Interviewer: How does a small helical binder grip a site where exposed hydrophobic side chains lie among charged ones? The target is an exosome protein from Euryarchaeota.

Target sequence: MNPFGIAWIQIETFSHATEDIEKVKSLLSKFFSFEVTYNINKTYGHFGNEINIVTVELSRNKEIKDFISNFISIIDKAHVLETLERRLDEDGILFVRMNKERVYNDDFTIDDNGDILISMKFVTYPKSREKVIENGKLLFSN

Starting minibinder: SEPEELERAVGRLLDAVAESPDPAAHLGAMSELIDRLMELHRRGAASEENRALWYELYYVSREVERAARQ

Here is the predicted structure of the unmutated complex.
Amino acid sequence: MNPFGIAWIQIETFSHATEDIEKVKSLLSKFFSFEVTYNINKTYGHFGNEINIVTVELSRNKEIKDFISNFISIIDKAHVLETLERRLDEDGILFVRMNKERVYNDDFTIDDNGDILISMKFVTYPKSREKVIENGKLLFSN
Amino acid sequence: SEPEELERAVGRLLDAVAESPDPAAHLGAMSELIDRLMELHRRGAASEENRALWYELYYVSREVERAARQ
Repeated sequence: MNPFGIAWIQIETFSHATEDIEKVKSLLSKFFSFEVTYNINKTYGHFGNEINIVTVELSRNKEIKDFISNFISIIDKAHVLETLERRLDEDGILFVRMNKERVYNDDFTIDDNGDILISMKFVTYPKSREKVIENGKLLFSN
Repeated sequence: SEPEELERAVGRLLDAVAESPDPAAHLGAMSELIDRLMELHRRGAASEENRALWYELYYVSREVERAARQ
């Protein structure tokens, strides 16, 4: 287990039929200092238009550590800390959203209505919401 | 079921927006359904179809907002 108590990290967004999927992958690559695998799930909208769900999943301790080091350096930690409990669900998954167009312009401002979803699974043994909250506080207090 | 009812509600709203002479009048309803789809995702109840609908509704709402600013 990495020093953060995080079992996995996922970043998800979409590419609409009118968007260039390679540009979408390129904007997601800004979150990583290492090569990642892009999982693309082709789906279709209400009018039959193609919608590709683009996902990166990290489960290796080194990748999680390297991602977190970068993530902490770019995010508004005080904002995450102030809103931590409502971002953590009952399963210990922390959610942060950002805006795809802003990230394309190197703006990593949190946008709770944004189309990029970053999820992190905190775990404790035994399972404890209080300990998960404490671990999240430690992460975003640095 | 709530996920299936939400899918139908989103579909009806998307049809209404597509047919509307004033799509911006639907922005409030779109925002409400976006929030409900996000809540399903947070509870782990979101299907792949629910996620696709969220993204589609999000995209449409942004295009409607952009057009209204012109």

Designer: It has to cover the greasy patches without stranding polar groups. All the structures and binding changes here are computed by a model, not measured.

Interviewer: What about Glu48His/Arg51Ile/Tyr58Ser on the binder's third helix? Glu48 hydrogen-bonds to target Asn41, Arg51 pairs with target Glu12, and Tyr58 contacts target Phe14, Asn99 and Asp115.

Designer: That mutant underperforms in silico and has no reliable placement. Removing a salt bridge and a ring together may cost too much.

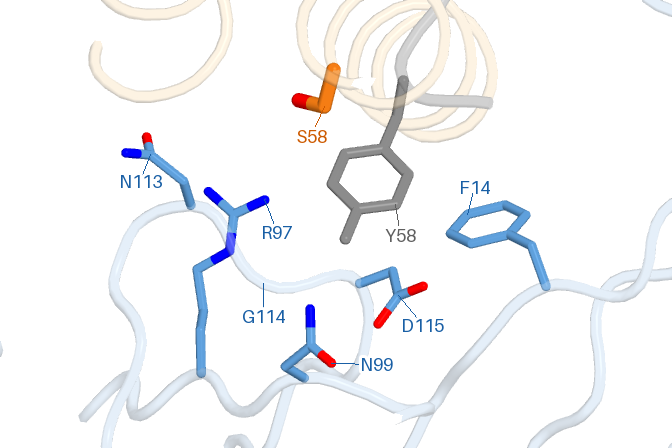
Tyr58Ser near target Phe14, Asn99 and Asp115, with the old side chain gray, the new orange and target residues blue. Dashes in these pictures mark polar contacts in a single prediction; only those that persist from model to model count as bonds in the text.

Interviewer: And Asp15Leu/Tyr55Trp/Arg66Met? Asp15 hydrogen-bonds to target His46, Tyr55 lies across the target's Glu12 to Phe14 strand, and Arg66 pairs with target Glu101.

Designer: Predicted binding is far weaker, with no trustworthy pose. Each swap removes a polar interaction, so the blame is unclear.

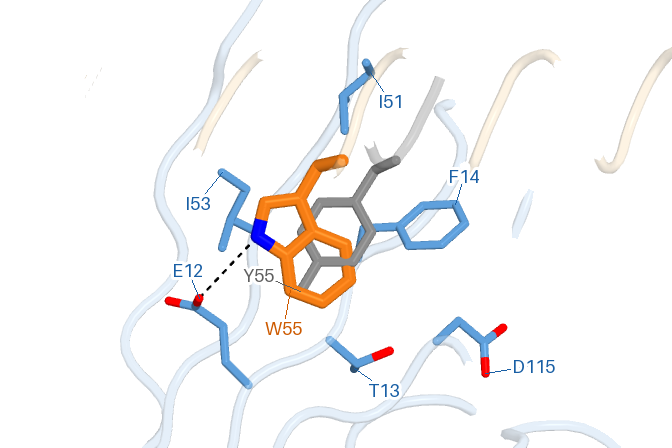
Tyr55Trp beside target Glu12, Thr13 and Phe14.

Interviewer: Tyr55Glu alone? The tyrosine also hydrogen-bonds to target Glu12 and rests against target Ile53.

Designer: It is much less likely to bind, by the model, which cannot place it confidently. Glutamate presumably sacrifices ring packing and brings like charges together.

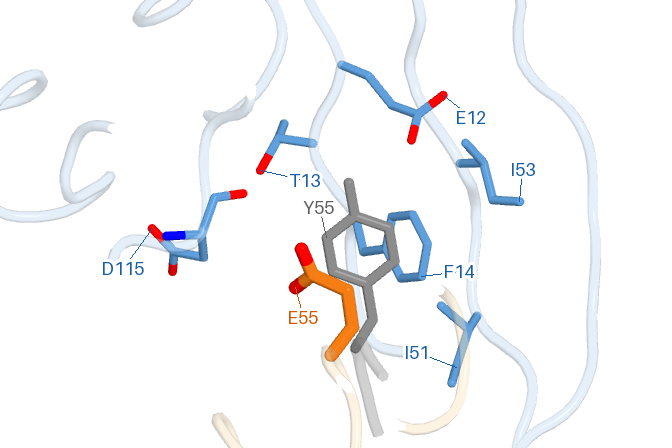
Tyr55Glu near target Glu12, Phe14 and Ile53.

Interviewer: Gly11Arg/Glu56Ala/Tyr59Glu? Gly11's backbone and Glu56 hydrogen-bond to target His46, while Tyr59 covers target Phe14 and His16.

Designer: This is predicted to bind far worse. No dependable pose emerges, though lost contacts at both patches could explain it.

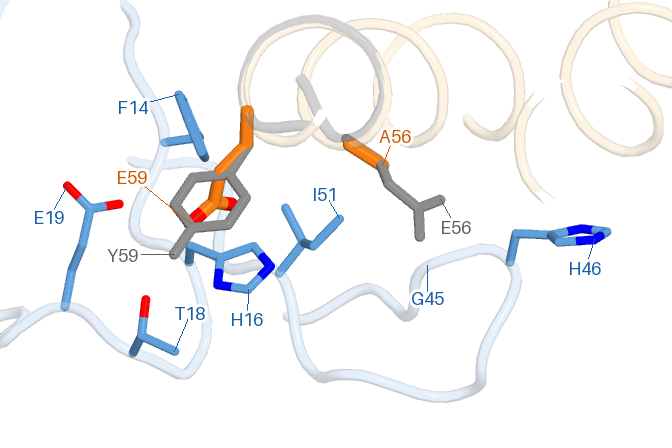
Tyr59Glu and Glu56Ala, overlaid on the earlier pose, near target Phe14, His16 and His46.

Interviewer: Asp15Glu/Asp35Asn/Tyr58Phe? Asp15 holds target His46, Asp35 grazes target Asn113, and Tyr58 hydrogen-bonds to target Asn99.

Designer: Predicted binding is essentially unchanged, so the start remains the running best. Glu15 keeps its hydrogen bond and Phe58 still meets target Phe14, suggesting the hydroxyl is dispensable.

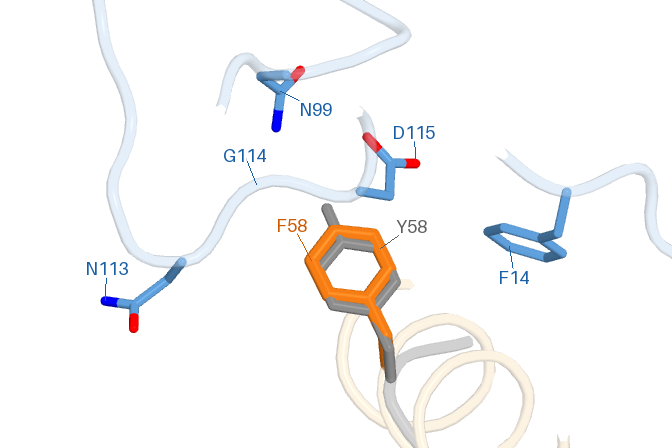
Tyr58Phe beside target Phe14, Asn99 and Asp115.

Interviewer: Glu56Phe? The glutamate lies against target Gly45, His46 and Ile51, hydrogen-bonding to the His46 backbone.

Designer: It underperforms badly in silico, leaving the pose uncertain. A phenyl ring cannot replace that bond and may crowd the loop.

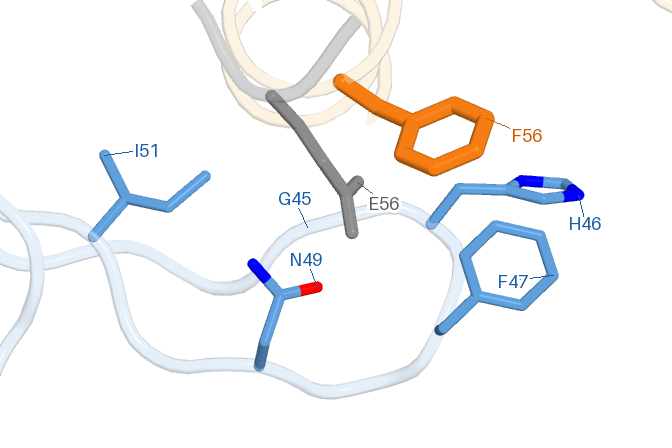
Glu56Phe near target Gly45, His46 and Ile51.

Interviewer: Met38Arg/Arg42Phe/Glu48His/Glu56Arg? The old residues contact target Arg97, Phe95, Asn41 and His46, respectively.

Designer: Again predicted binding is far weaker, without a credible pose. Arg38 might repel target Arg97, but losing Glu56 could suffice.

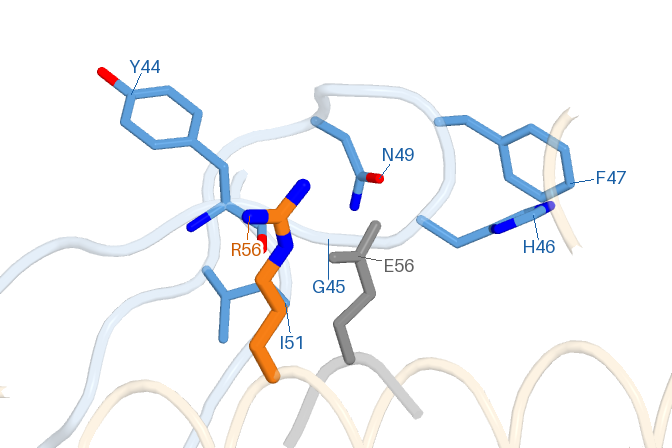
Glu56Arg near target Gly45, His46 and Phe47.

Interviewer: Tyr59Phe? Besides covering target Phe14 and His16, the tyrosine hydrogen-bonds to target Thr18.

Designer: This mutant strongly outperforms the start in silico and becomes the running best. Phe59 sits against target His16 and Glu19, and neighbouring binder contacts rearrange. Perhaps the ring settles more easily with no hydroxyl to satisfy.

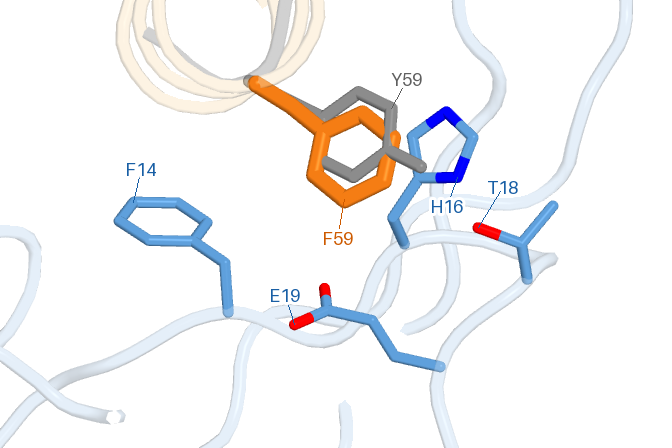
Tyr59Phe among target Phe14, His16, Thr18 and Glu19.

Interviewer: And Tyr55Glu on this background? Tyr55 now contacts target Phe14, His16 and Asp115 and hydrogen-bonds to target Glu19 and Lys100.

Designer: It is predicted to bind much worse, with no convincing placement. A carboxylate seems a poor substitute for the ring in either arrangement.

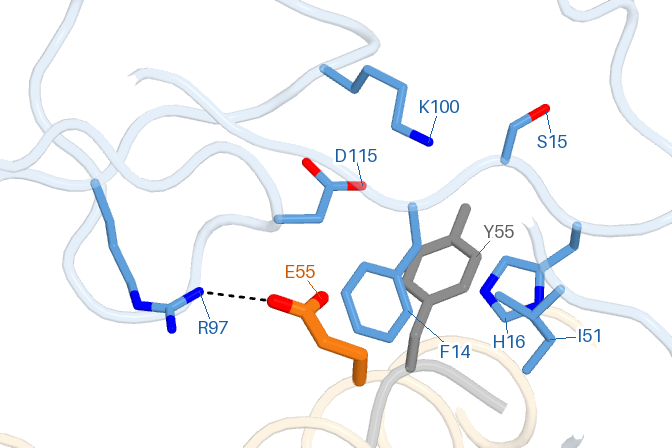
Tyr55Glu near target Phe14, His16 and Asp115.

Interviewer: Gly11Ser/Phe59Ile/Arg62Lys/Arg66Glu? Gly11 meets target His46, Phe59 meets target His16, and both arginines pair with target Glu101.

Designer: By the model, it is less likely to bind. Ser11 adds a hydrogen bond to target His46, but the other new residues make no lasting contact, which probably outweighs it.

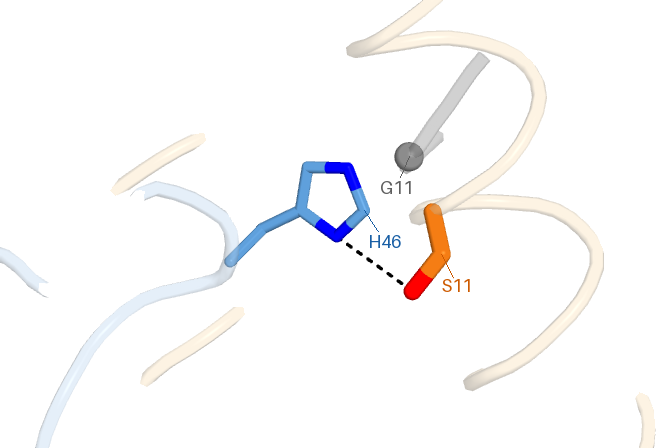
Gly11Ser beside target His46.

Interviewer: Met38Ile/His41Gln/Trp54Met? On the second helix, Met38 leans on target Arg97 and His41 only brushes it. Trp54 contacts target Phe14 and Asp115.

Designer: Predicted binding is much stronger, making this the running best. Gln41 hydrogen-bonds to target Glu12 and Arg97, Ile38 also reaches target Asn113, and Met54 has no persistent partner. An amide can donate to an acid and accept from arginine, which may help, though no swap is isolated.

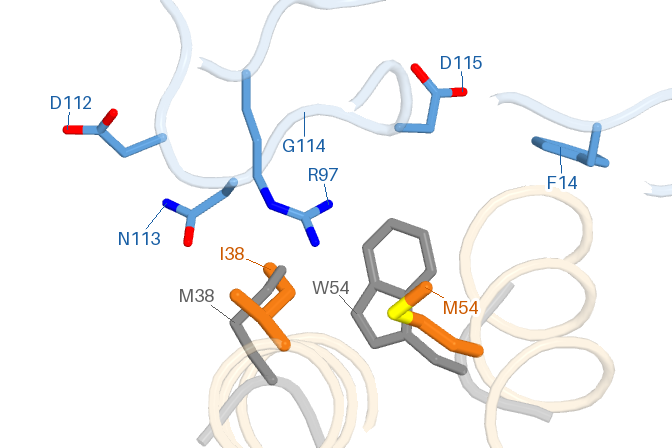
Met38Ile and Trp54Met near target Phe14, Arg97 and Asn113.

Interviewer: Leu13Ala/Gln41Arg/Tyr58Thr? Leu13 has no regular partner, Gln41 makes that bridge, and Tyr58 covers target Phe14 and hydrogen-bonds to the target backbone at Asn113 and Gly114.

Designer: In silico it underperforms by a wide margin. Arg41 pairs with target Glu12 but loses Arg97, and Thr58 retains only target Asp115. Either loss could matter.

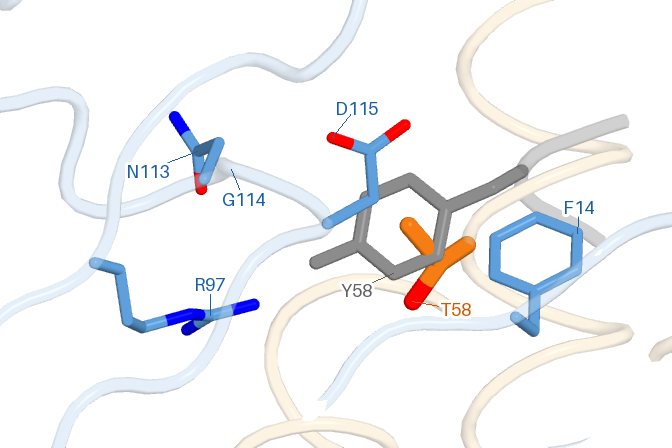
Tyr58Thr near target Phe14, Gly114 and Asp115.

Interviewer: Ala18Ser/Tyr55Ser/Tyr58Leu/Arg62Asn? Ala18 touches target Phe47, both tyrosines cover target Phe14, and Arg62 now pairs with target Asp115.

Designer: It is far less likely to bind, by the model. Ser55 still reaches target Phe14, but Leu58 does not, and Asn62 loses contact. Thinner packing and the missing salt bridge are plausible causes.

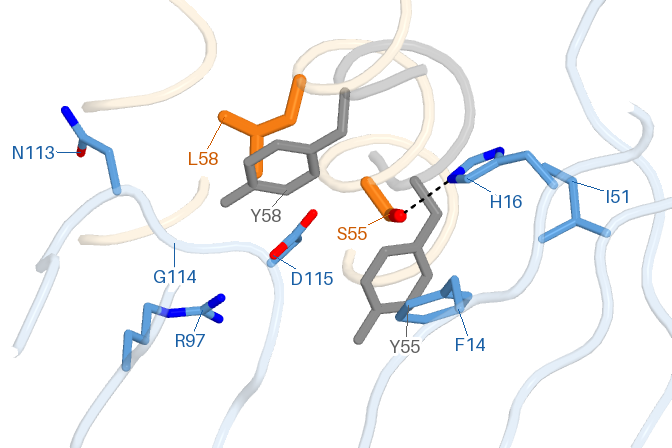
Tyr55Ser and Tyr58Leu near target Phe14, His16 and Asp115.

Interviewer: Leu13Ile/Asp35Glu/Glu48Leu/Tyr58Met? Leu13 and Asp35 make little or no contact, Glu48 meets target Asn41 and Thr43, and Tyr58 spans target Phe14 and Asn113 to Asp115.

Designer: It is predicted to bind better and takes over as the running best. Leu48 nestles against target Asn41, Thr43 and Ile53, while Met58 rests on target Gly114 and Asp115. Leucine's hydrophobic packing may offset the lost hydrogen bonds, but the credit cannot be separated.

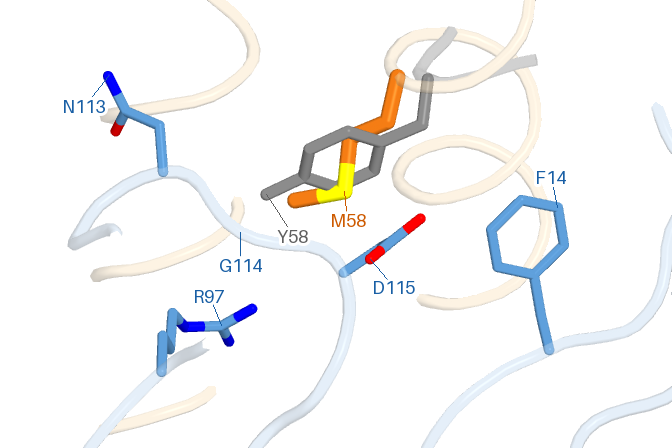
Tyr58Met beside target Gly114 and Asp115.

Interviewer: Glu49Gln? That glutamate has no consistent target partner.

Designer: Predicted binding holds level, and the running best stays. Gln49 hydrogen-bonds to the backbone of target Tyr44, perhaps merely replacing a bond to water.

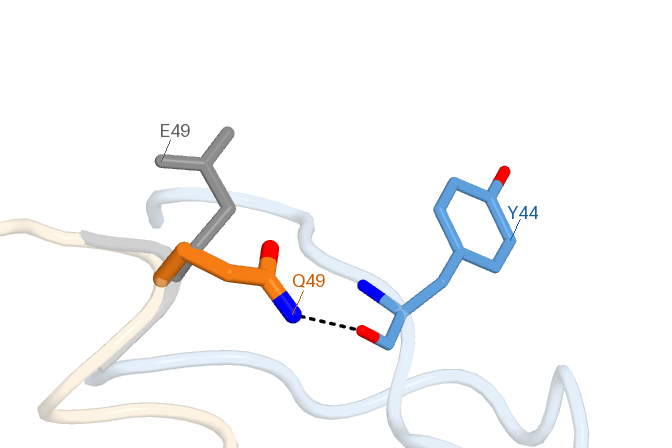
Glu49Gln beside target Tyr44.

Interviewer: Leu14Phe/Ala18Leu/Ser31Gly/Tyr55Ile? Leu14 and Ala18 meet target Phe47, Ser31 skims target Asn113, and Tyr55 lies across target Glu12 to Phe14.

Designer: This one underperforms sharply in silico. Ile55 keeps only target Phe14 and Asp115, and binder Gly11 and Asp15 lose their bonds to target His46. The bulkier residues may push the first helix off that loop.

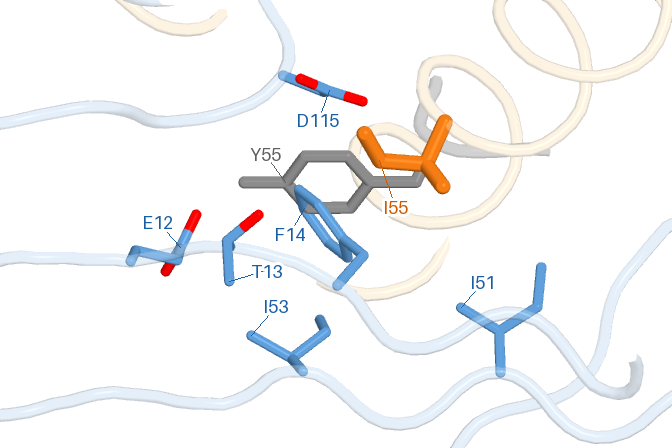
Tyr55Ile near target Glu12, Phe14 and Asp115.

Interviewer: Gly11Ser/Asp15Gln/Met54Ser/Glu56Leu? Gly11 and Asp15 hydrogen-bond to target His46, Met54 hardly reaches target Arg97, and Glu56 bonds to the target's His46 and Phe47 backbone.

Designer: Predicted binding is far weaker. The binder shifts, Gln15 releases target His46, and Leu56 touches target Asn49 instead. Losing those polar anchors probably loosens the loop contact.

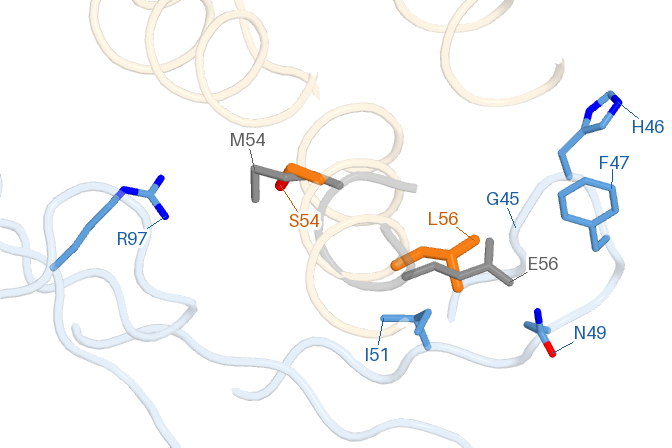
Glu56Leu and Met54Ser near target His46, Asn49 and Arg97.

Interviewer: Which design comes out best overall?

Designer: The one carrying Leu13Ile/Asp35Glu/Met38Ile/His41Gln/Glu48Leu/Trp54Met/Tyr58Met/Tyr59Phe. It is predicted to bind far better than the start, with a confidently modelled interface.

Final sequence: SEPEELERAVGRILDAVAESPDPAAHLGAMSELIERLIELQRRGAASLENRALMYELMFVSREVERAARQ

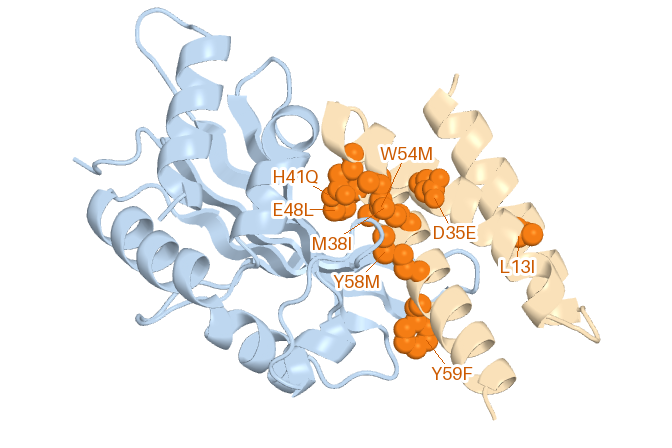
The final complex, with the target pale blue, the binder pale orange and changed side chains as orange spheres.

Interviewer: What does this target want from a binder?

Designer: The predictions favor Tyr55 across the target's Glu12 to Phe14 strand, Phe59 against target His16, and Glu56 accepting hydrogen bonds from the target's His46 and Phe47 backbone. Single swaps support those choices.

With less certainty, they favor Gln41 between target Glu12 and Arg97, hydrophobic Ile38 and Leu48, and methionine or an aromatic ring at binder position 58. They also favor keeping an acid at 15, Leu14 and Ala18 against target Phe47, and arginines at 51, 62 and 66 facing target acids.

They argue against replacing Tyr55, especially with an acid, trading away Glu56, or putting short polar residues at 58.